# Nanobody substitutions against a Halanaerobium Rrf2-family regulator

The target is a transcriptional regulator of the BadM/Rrf2 family from Halanaerobium, possibly a single domain of it.

Target sequence: MEISSQARYGLRALMYIAASEGSQAIPLREIAEKQNISERYLEQLFAKLKKADLVKGIRGAHGGYLLNQSPEEITAADILKVLEGPVISEQGPEKISSEAEIYKKAAYELWNGLENLIFKHLAAITLADLSKRAAEIKANNSDGYIYHI

The site is a largely helical surface with adjoining loops, where acidic residues and lysines lie among alanines and threonines. The binder is a nanobody (VHH).

Starting design: EVQVVESGGGLVQPGGSLRLSCAASGFGFDFSAAQVAWYRQAPGNQHERVAIISINGSAYYRDSVKGRFTISRDNAKNTGYLQMNSLKSEDTAVYYCATLLVGIGPGDKNERYWGQGTQVTVSS

Backbone model:
Amino acid sequence: MEISSQARYGLRALMYIAASEGSQAIPLREIAEKQNISERYLEQLFAKLKKADLVKGIRGAHGGYLLNQSPEEITAADILKVLEGPVISEQGPEKISSEAEIYKKAAYELWNGLENLIFKHLAAITLADLSKRAAEIKANNSDGYIYHI
Amino acid sequence: EVQVVESGGGLVQPGGSLRLSCAASGFGFDFSAAQVAWYRQAPGNQHERVAIISINGSAYYRDSVKGRFTISRDNAKNTGYLQMNSLKSEDTAVYYCATLLVGIGPGDKNERYWGQGTQVTVSS
């Protein structure tokens, strides 16, 4: 099981915006430079994030993106729903018209249960939590070689 | 169907303390899957969030209440709390609890449920 590049890069980009504590919009060029992500790729990600109302765009010379909700309310589950969608499960059969569909329904319930556990874990972790952890890692590296994990 | 009920408000002198409670109930409502937040609104002012506690127990505060207010939760009782110490006259407001249920299935939407509010008055 592998989380897509889209979800991984989108998460890091949102963490960067959250860490900026921003009343000011963050241009995609800045995120691309600081996170070593293609600006073209970020444009695609942020189109999805904007359509899902996780970010808002600000036009003009000082434009860019802001979070559309506080980082304390945005969960990793919210982000993965937008950028990954279903991780494990597929749609189960809507109607049972054959014996094979009985087994497909039972198997769907198994995989759906596992996916719910994954999203429950992600729902417990906010963008604020992740940005706070990133700041702690940065501070420990700036102050020397003492690590607190 | 989901009900959120605040309690514990009242009149208190400056420097005093109050503990607000936020009881949540409803068929199918999983309190352990919800963030709990406290908002307040004074007359003539905009609605502001004073504290939020995540599903994993991480708490975040508005700067004006840091060190004086403590948010907590008891998932076994489906209840959130706001301990308010060292109260000031500017803390006078109606306090609202919100539960922010995070949808855990791919098609599930996030849901926000509000209480009706409890009055807190800090006056000599």
């Amino acid at each position: 099981m592998e989380i897509s590049s889209q979800a991984r890069y989108g998460l890091r980009a949102l963490m960067y915006i959250a860490a900026s504590e921003g009343s000011q919009a963050i241009p995609l060029r800045e995120i691309a430079e600081k996170q070593n992500i293609s600006e073209r790729y970020l444009e695609q990600l942020f189109a999805k994030l904007k359509k899902a109302d996780l970010v808002k765009g600000i036009r003009g010379a000082h434009g860019g993106y802001l979070l559309n909700q506080s980082p304390e309310e945005i969960t990793a589950a919210d982000i993965l729903k937008v950028l990954e969608g279903p991780v494990i499960s597929e749609q189960g059969p809507e109607k049972i018209s054959s014996e094979a569909e009985i087994y497909k329904k039972a198997a769907y319930e198994l995989w759906n249960g596992l996916e719910n556990l994954i999203f429950k874990h992600l729902a417990a972790i906010t963008l604020a939590d992740l940005s706070k952890r990133a700041a702690e890692i940065k501070a420990n590296n700036s102050d020397g070689y003492i690590y607190h994990i | 169907e989901v009900q959120v009920v605040e309690s514990g408000g009242g009149l208190v002198q400056p420097g005093g303390s109050l503990r607000l409670s936020c009881a949540a109930s409803g068929f199918g409502f999983d309190f352990s899957a919800a963030q709990v937040a406290w908002y307040r609104q004074a007359p003539g002012n905009q609605h502001e969030r004073v504290a939020i506690i995540s599903i994993n127990g991480s708490a975040y505060y508005r700067d004006s209440v840091k060190g004086r207010f403590t948010i907590s939760r008891d998932n076994a009782k489906n209840t959130g709390y706001l301990q308010m110490n060292s109260l000031k006259s500017e803390d006078t407001a109606v306090y609202y609890c919100a539960t922010l249920l995070v949808g855990i299935g791919p098609g599930d939407k996030n849901e926000r449920y509000w209480g009706q509010g409890t009055q807190v008055t800090v006056s000599s």

Residues are numbered sequentially along each chain, without an antibody numbering scheme. All structures and outcomes here are computed, and no binding has been measured.

## Y60→V

Binder Y60, in CDR2, rests against target E72 and A128 and hydrogen-bonds to the backbone and side chain of target D129. With valine in its place, computed binding goes down sharply from the starting design.

The model cannot place this variant reliably. Valine lacks both the ring and the hydroxyl, so it probably cannot span the same patch.

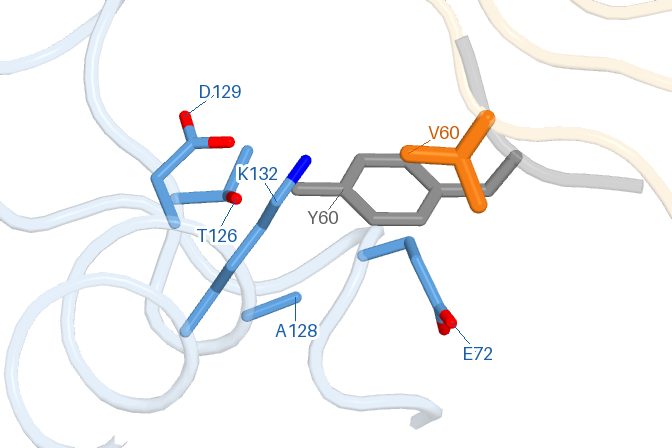
Y60→V, with the old side chain in gray, the new one in orange, and target E72, T126, A128, D129 and K132 in blue. Dashes in these pictures mark polar contacts in a single prediction; the text follows the consensus of the predictions, so the two can differ.

## I52→K

I52, also in the binder's CDR2, lies against target E72. Substituting lysine sends computed binding far down, and the starting design remains the running best.

No dependable complex is predicted. Although lysine could in principle pair with the glutamate, this position may need compact, nonpolar packing more than an opposite charge.

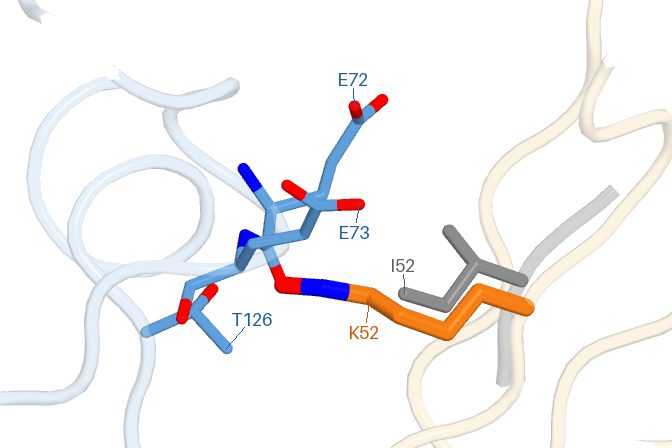
I52→K beside target E72, E73 and T126.

## N56→I

The CDR2 residue N56 touches target A124 and hydrogen-bonds to its backbone and to target D129. Computed binding goes down steeply with isoleucine, so asparagine stays.

The binder's placement becomes uncertain. Isoleucine is similar in size, but its side chain cannot form hydrogen bonds, which likely leaves the target's polar groups without a partner.

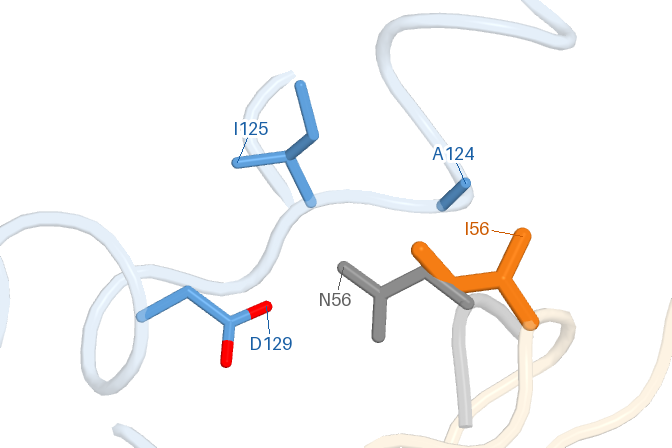
N56→I with target A124, I125 and D129.

## N110→Y

In CDR3, binder N110 makes a hydrogen bond to target D78. Tyrosine here takes computed binding down by a wide margin and is not kept.

The prediction settles on no clear arrangement. Tyrosine can also donate a hydrogen bond, but its hydroxyl sits much farther out, and the ring may crowd the site.

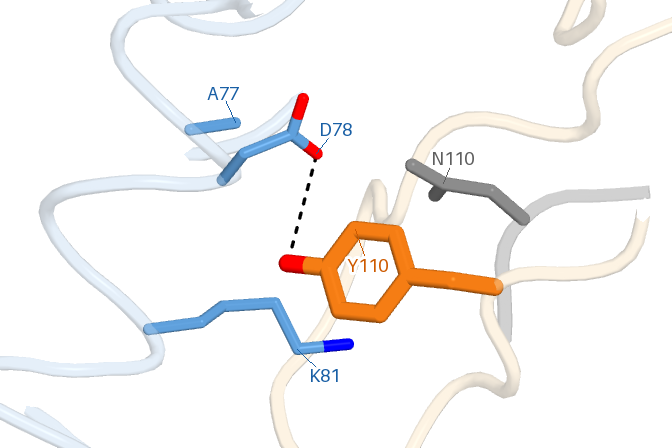
N110→Y near target A77, D78 and K81.

## V102→I

Binder V102, in CDR3, sits against target T75 and A123. With isoleucine, computed binding goes up, and this design becomes the running best.

I102 touches the same target residues. Its extra carbon probably fills the space between them better while preserving valine's branched, nonpolar shape.

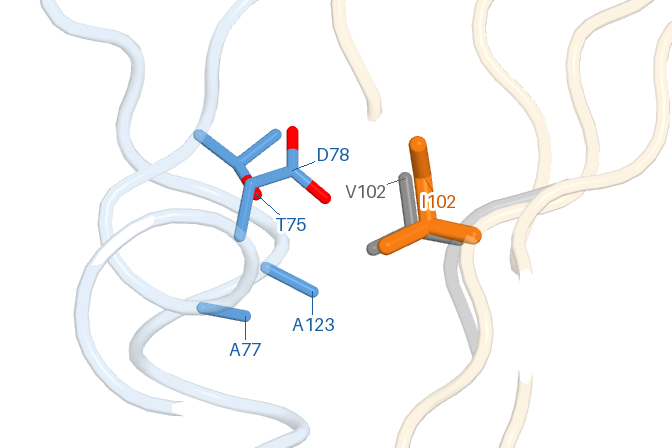
V102→I among target T75, A77, D78 and A123.

## N56→S + S58→K

Both substitutions fall in CDR2. In the running best, binder N56 hydrogen-bonds to target D129 and the A124 backbone, while binder S58 only grazes D129. Together the substitutions bring computed binding down, and neither is carried forward.

K58 forms a salt bridge with target D129, and binder P106 gains contact with target E115. However, S56 hardly reaches target A124, and binder Y60 loses its bond to the D129 backbone. The new charge pair apparently fails to make up for the lost hydrogen bonds, though the two effects cannot be separated.

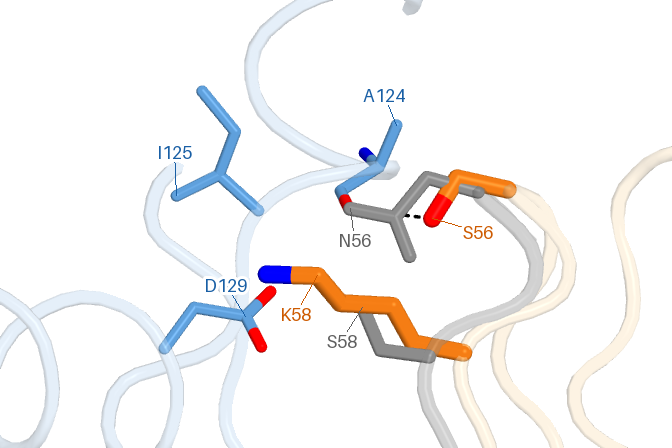
N56→S + S58→K with target A124, I125 and D129.

## I55→P + S58→T

In the binder's CDR2, I55 covers target A123 and A124, and S58 lightly touches target D129. Computed binding goes down heavily for this pair, leaving the running best unchanged.

There is no trustworthy structure to inspect. Proline may distort the loop and uncover the alanines, but threonine's added methyl group could also contribute.

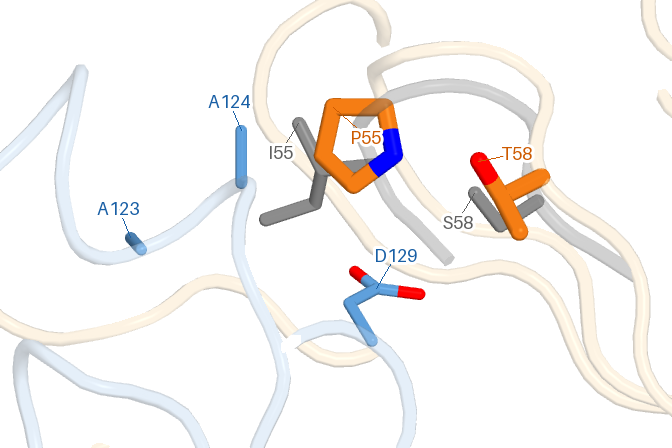
I55→P + S58→T beside target A123, A124 and D129.

## S54→H

Binder S54, in CDR2, makes only glancing contact with target A124 and T126. When it becomes histidine, computed binding goes far down, so serine is retained.

The model finds no convincing fit. A plausible reading is that serine occupies a gap too narrow for a ring: a residue with little contact need not have room to grow.

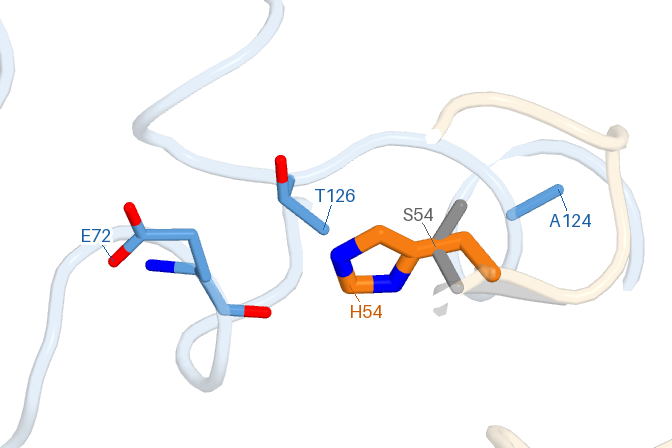
S54→H near target E72, A124 and T126.

## I104→M

The CDR3 residue I104 leans on target F119 and K120. Methionine leaves computed binding about level, and the running best keeps isoleucine.

M104 contacts target K120 and A123, while binder P106 picks up target E115 and F119. The flexible nonpolar chain seems to redistribute the packing without a net gain.

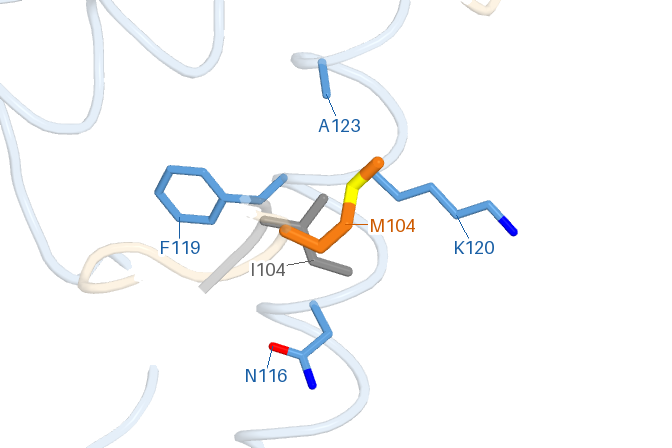
I104→M with target N116, F119, K120 and A123.

## S54→L + N56→V

In CDR2, binder S54 skims target A124 and T126, and binder N56 bonds to target D129 and the A124 backbone. Computed binding goes down greatly with leucine and valine at these positions, and both are dropped.

No reliable binding geometry emerges. Bulk at 54 and a nonpolar side chain at 56 each echo an earlier single substitution, so either or both could be responsible.

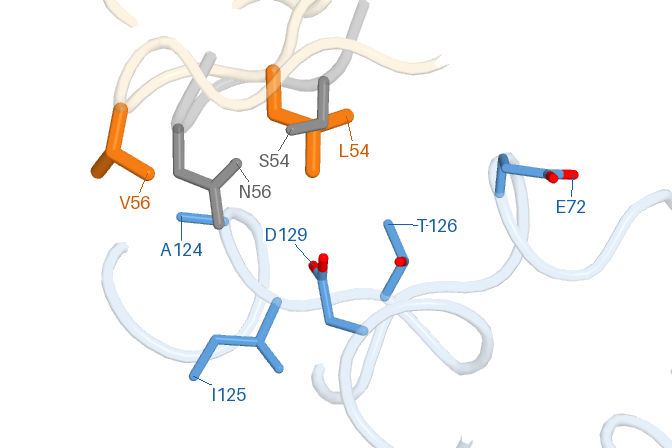
S54→L + N56→V among target E72, A124, I125, T126 and D129.

## Q35→I + G105→R

Binder Q35, in CDR1, touches target E73 and hydrogen-bonds to its backbone. Binder G105, in CDR3, just brushes target K81. Computed binding goes up with the pair, which joins I102 in the running best.

I35 still lies against target E73, without the hydrogen bond, and R105 makes only faint contact with target K81, N112 and N116. Binder P106 gains packing against target G85 and F119, while binder I104 loosens from F119. Better nonpolar fit at 35 or a shift in CDR3 could explain the gain, but neither substitution is tested alone.

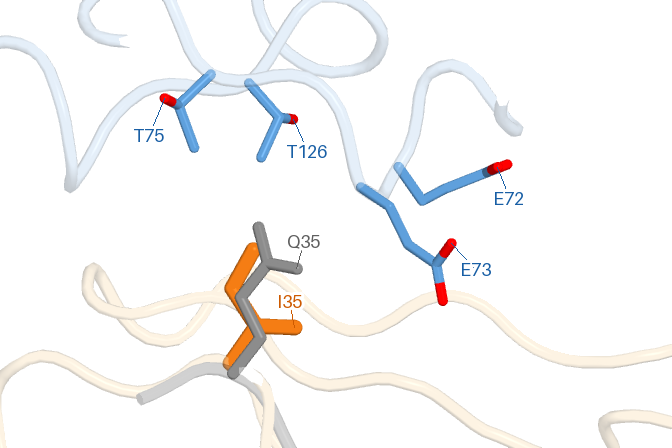
Q35→I beside target E72, E73, T75 and T126.

## R105→I

The binder's new CDR3 arginine sits at the edge of contact with target K81, N112 and N116. Replacing it with isoleucine drives computed binding sharply down, so R105 stays.

The complex is no longer predicted with confidence, and such light contacts do not explain so large a loss. Since both glycine and arginine are accommodated, the loop may not tolerate a nonpolar side chain that branches close to the backbone.

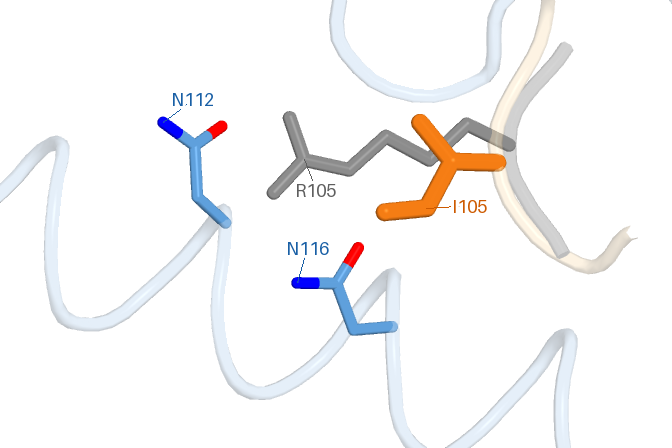
R105→I near target N112 and N116.

## I55→W + I104→M

Binder I55, in CDR2, lies over target A123 and A124, while binder I104, in CDR3, now only grazes target F119. Computed binding goes down a long way with this pair, and the running best stands.

The variant has no well-defined position on the target. Methionine at 104 is neutral in an earlier background, which suggests, without proving, that tryptophan is too large for the space over the alanines.

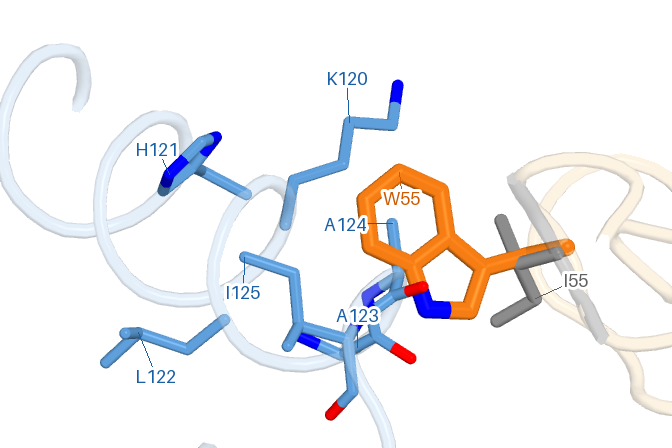
I55→W, with the variant laid onto the earlier design's pose, beside target K120, H121, L122, A123, A124 and I125.

## I104→P

This design changes only binder I104, the CDR3 residue in marginal contact with target F119. Proline moves computed binding down and is not adopted.

P104 scarcely meets target K81 and F119, and the backbone of binder D108 loses its hydrogen bond to K81. Proline's constrained backbone probably alters the loop's shape beyond the substituted position.

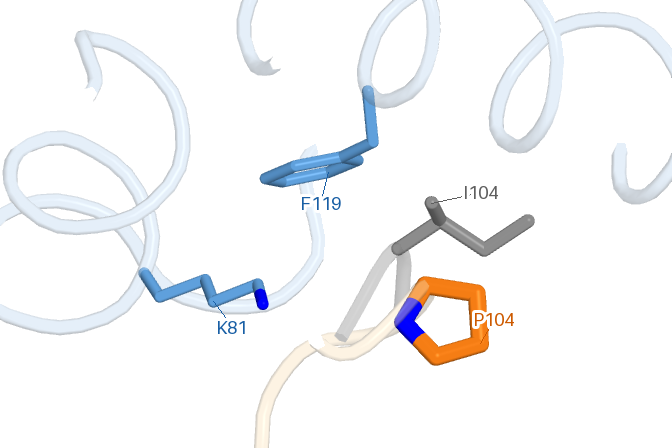
I104→P with target K81 and F119.

## A33→L

Binder A33, in CDR1, has no consistent contact with the target. Computed binding goes up with leucine, making this design the running best.

L33 reaches target K120, and binder I104 again rests against target F119 and K120. In exchange, binder R49 loses its salt bridge to target E73, and binder P106 no longer packs against target G85 and F119. The gain likely comes from nonpolar side chains gathering around the hydrocarbon stem of K120.

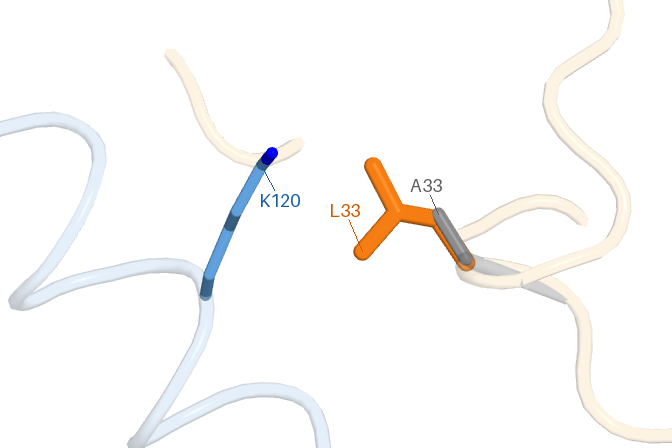
A33→L beside target K120.

## A33→L + Q35→I + V102→I + G105→R

The best design overall carries these four substitutions. Relative to the start, computed binding goes up by a large margin, and the interface is predicted with confidence.

Final design: EVQVVESGGGLVQPGGSLRLSCAASGFGFDFSLAIVAWYRQAPGNQHERVAIISINGSAYYRDSVKGRFTISRDNAKNTGYLQMNSLKSEDTAVYYCATLLIGIRPGDKNERYWGQGTQVTVSS

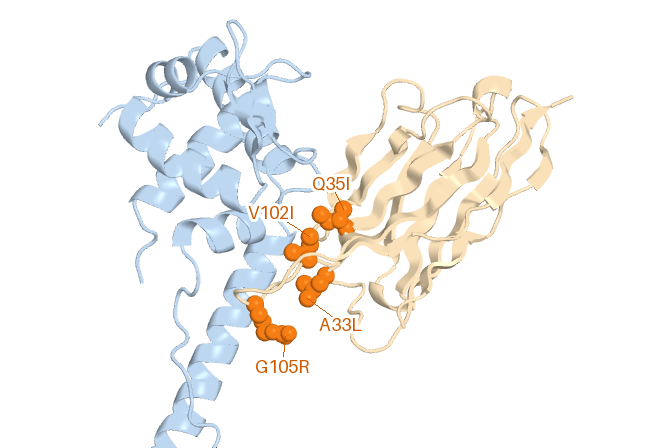
The whole final complex, with the target in pale blue, the binder in pale orange and the side chains that differ from the start as orange spheres.

## What the target wants from a binder

The predictions favor a closely fitted CDR2. Binder N56, S58 and Y60 supply hydrogen bonds around target D129, while binder I52 and I55 provide nonpolar packing against target E72 and E73 and against A123 and A124, respectively. Binder position 54 appears to need a small side chain.

Polar contacts also hold CDR3 in the model. Binder N110 bonds to target D78, the backbones of binder G103 and D108 to target K81, and binder R112 pairs with target E73. Framework R49 adds links to target S70 and E72.

Medium-sized nonpolar side chains are favored at binder 102 (isoleucine, against target T75 and A123), and at binder 33 (leucine) and 104 (isoleucine or methionine), both against target K120. Binder I35 and R105 are supported only as a pair.

The predictions argue against lysine at binder 52, bulk at 54, nonpolar residues at 56, valine at 60, proline at 104, isoleucine at 105 and tyrosine at 110. Proline and tryptophan at 55 also look unfavorable, though each appears only alongside another substitution.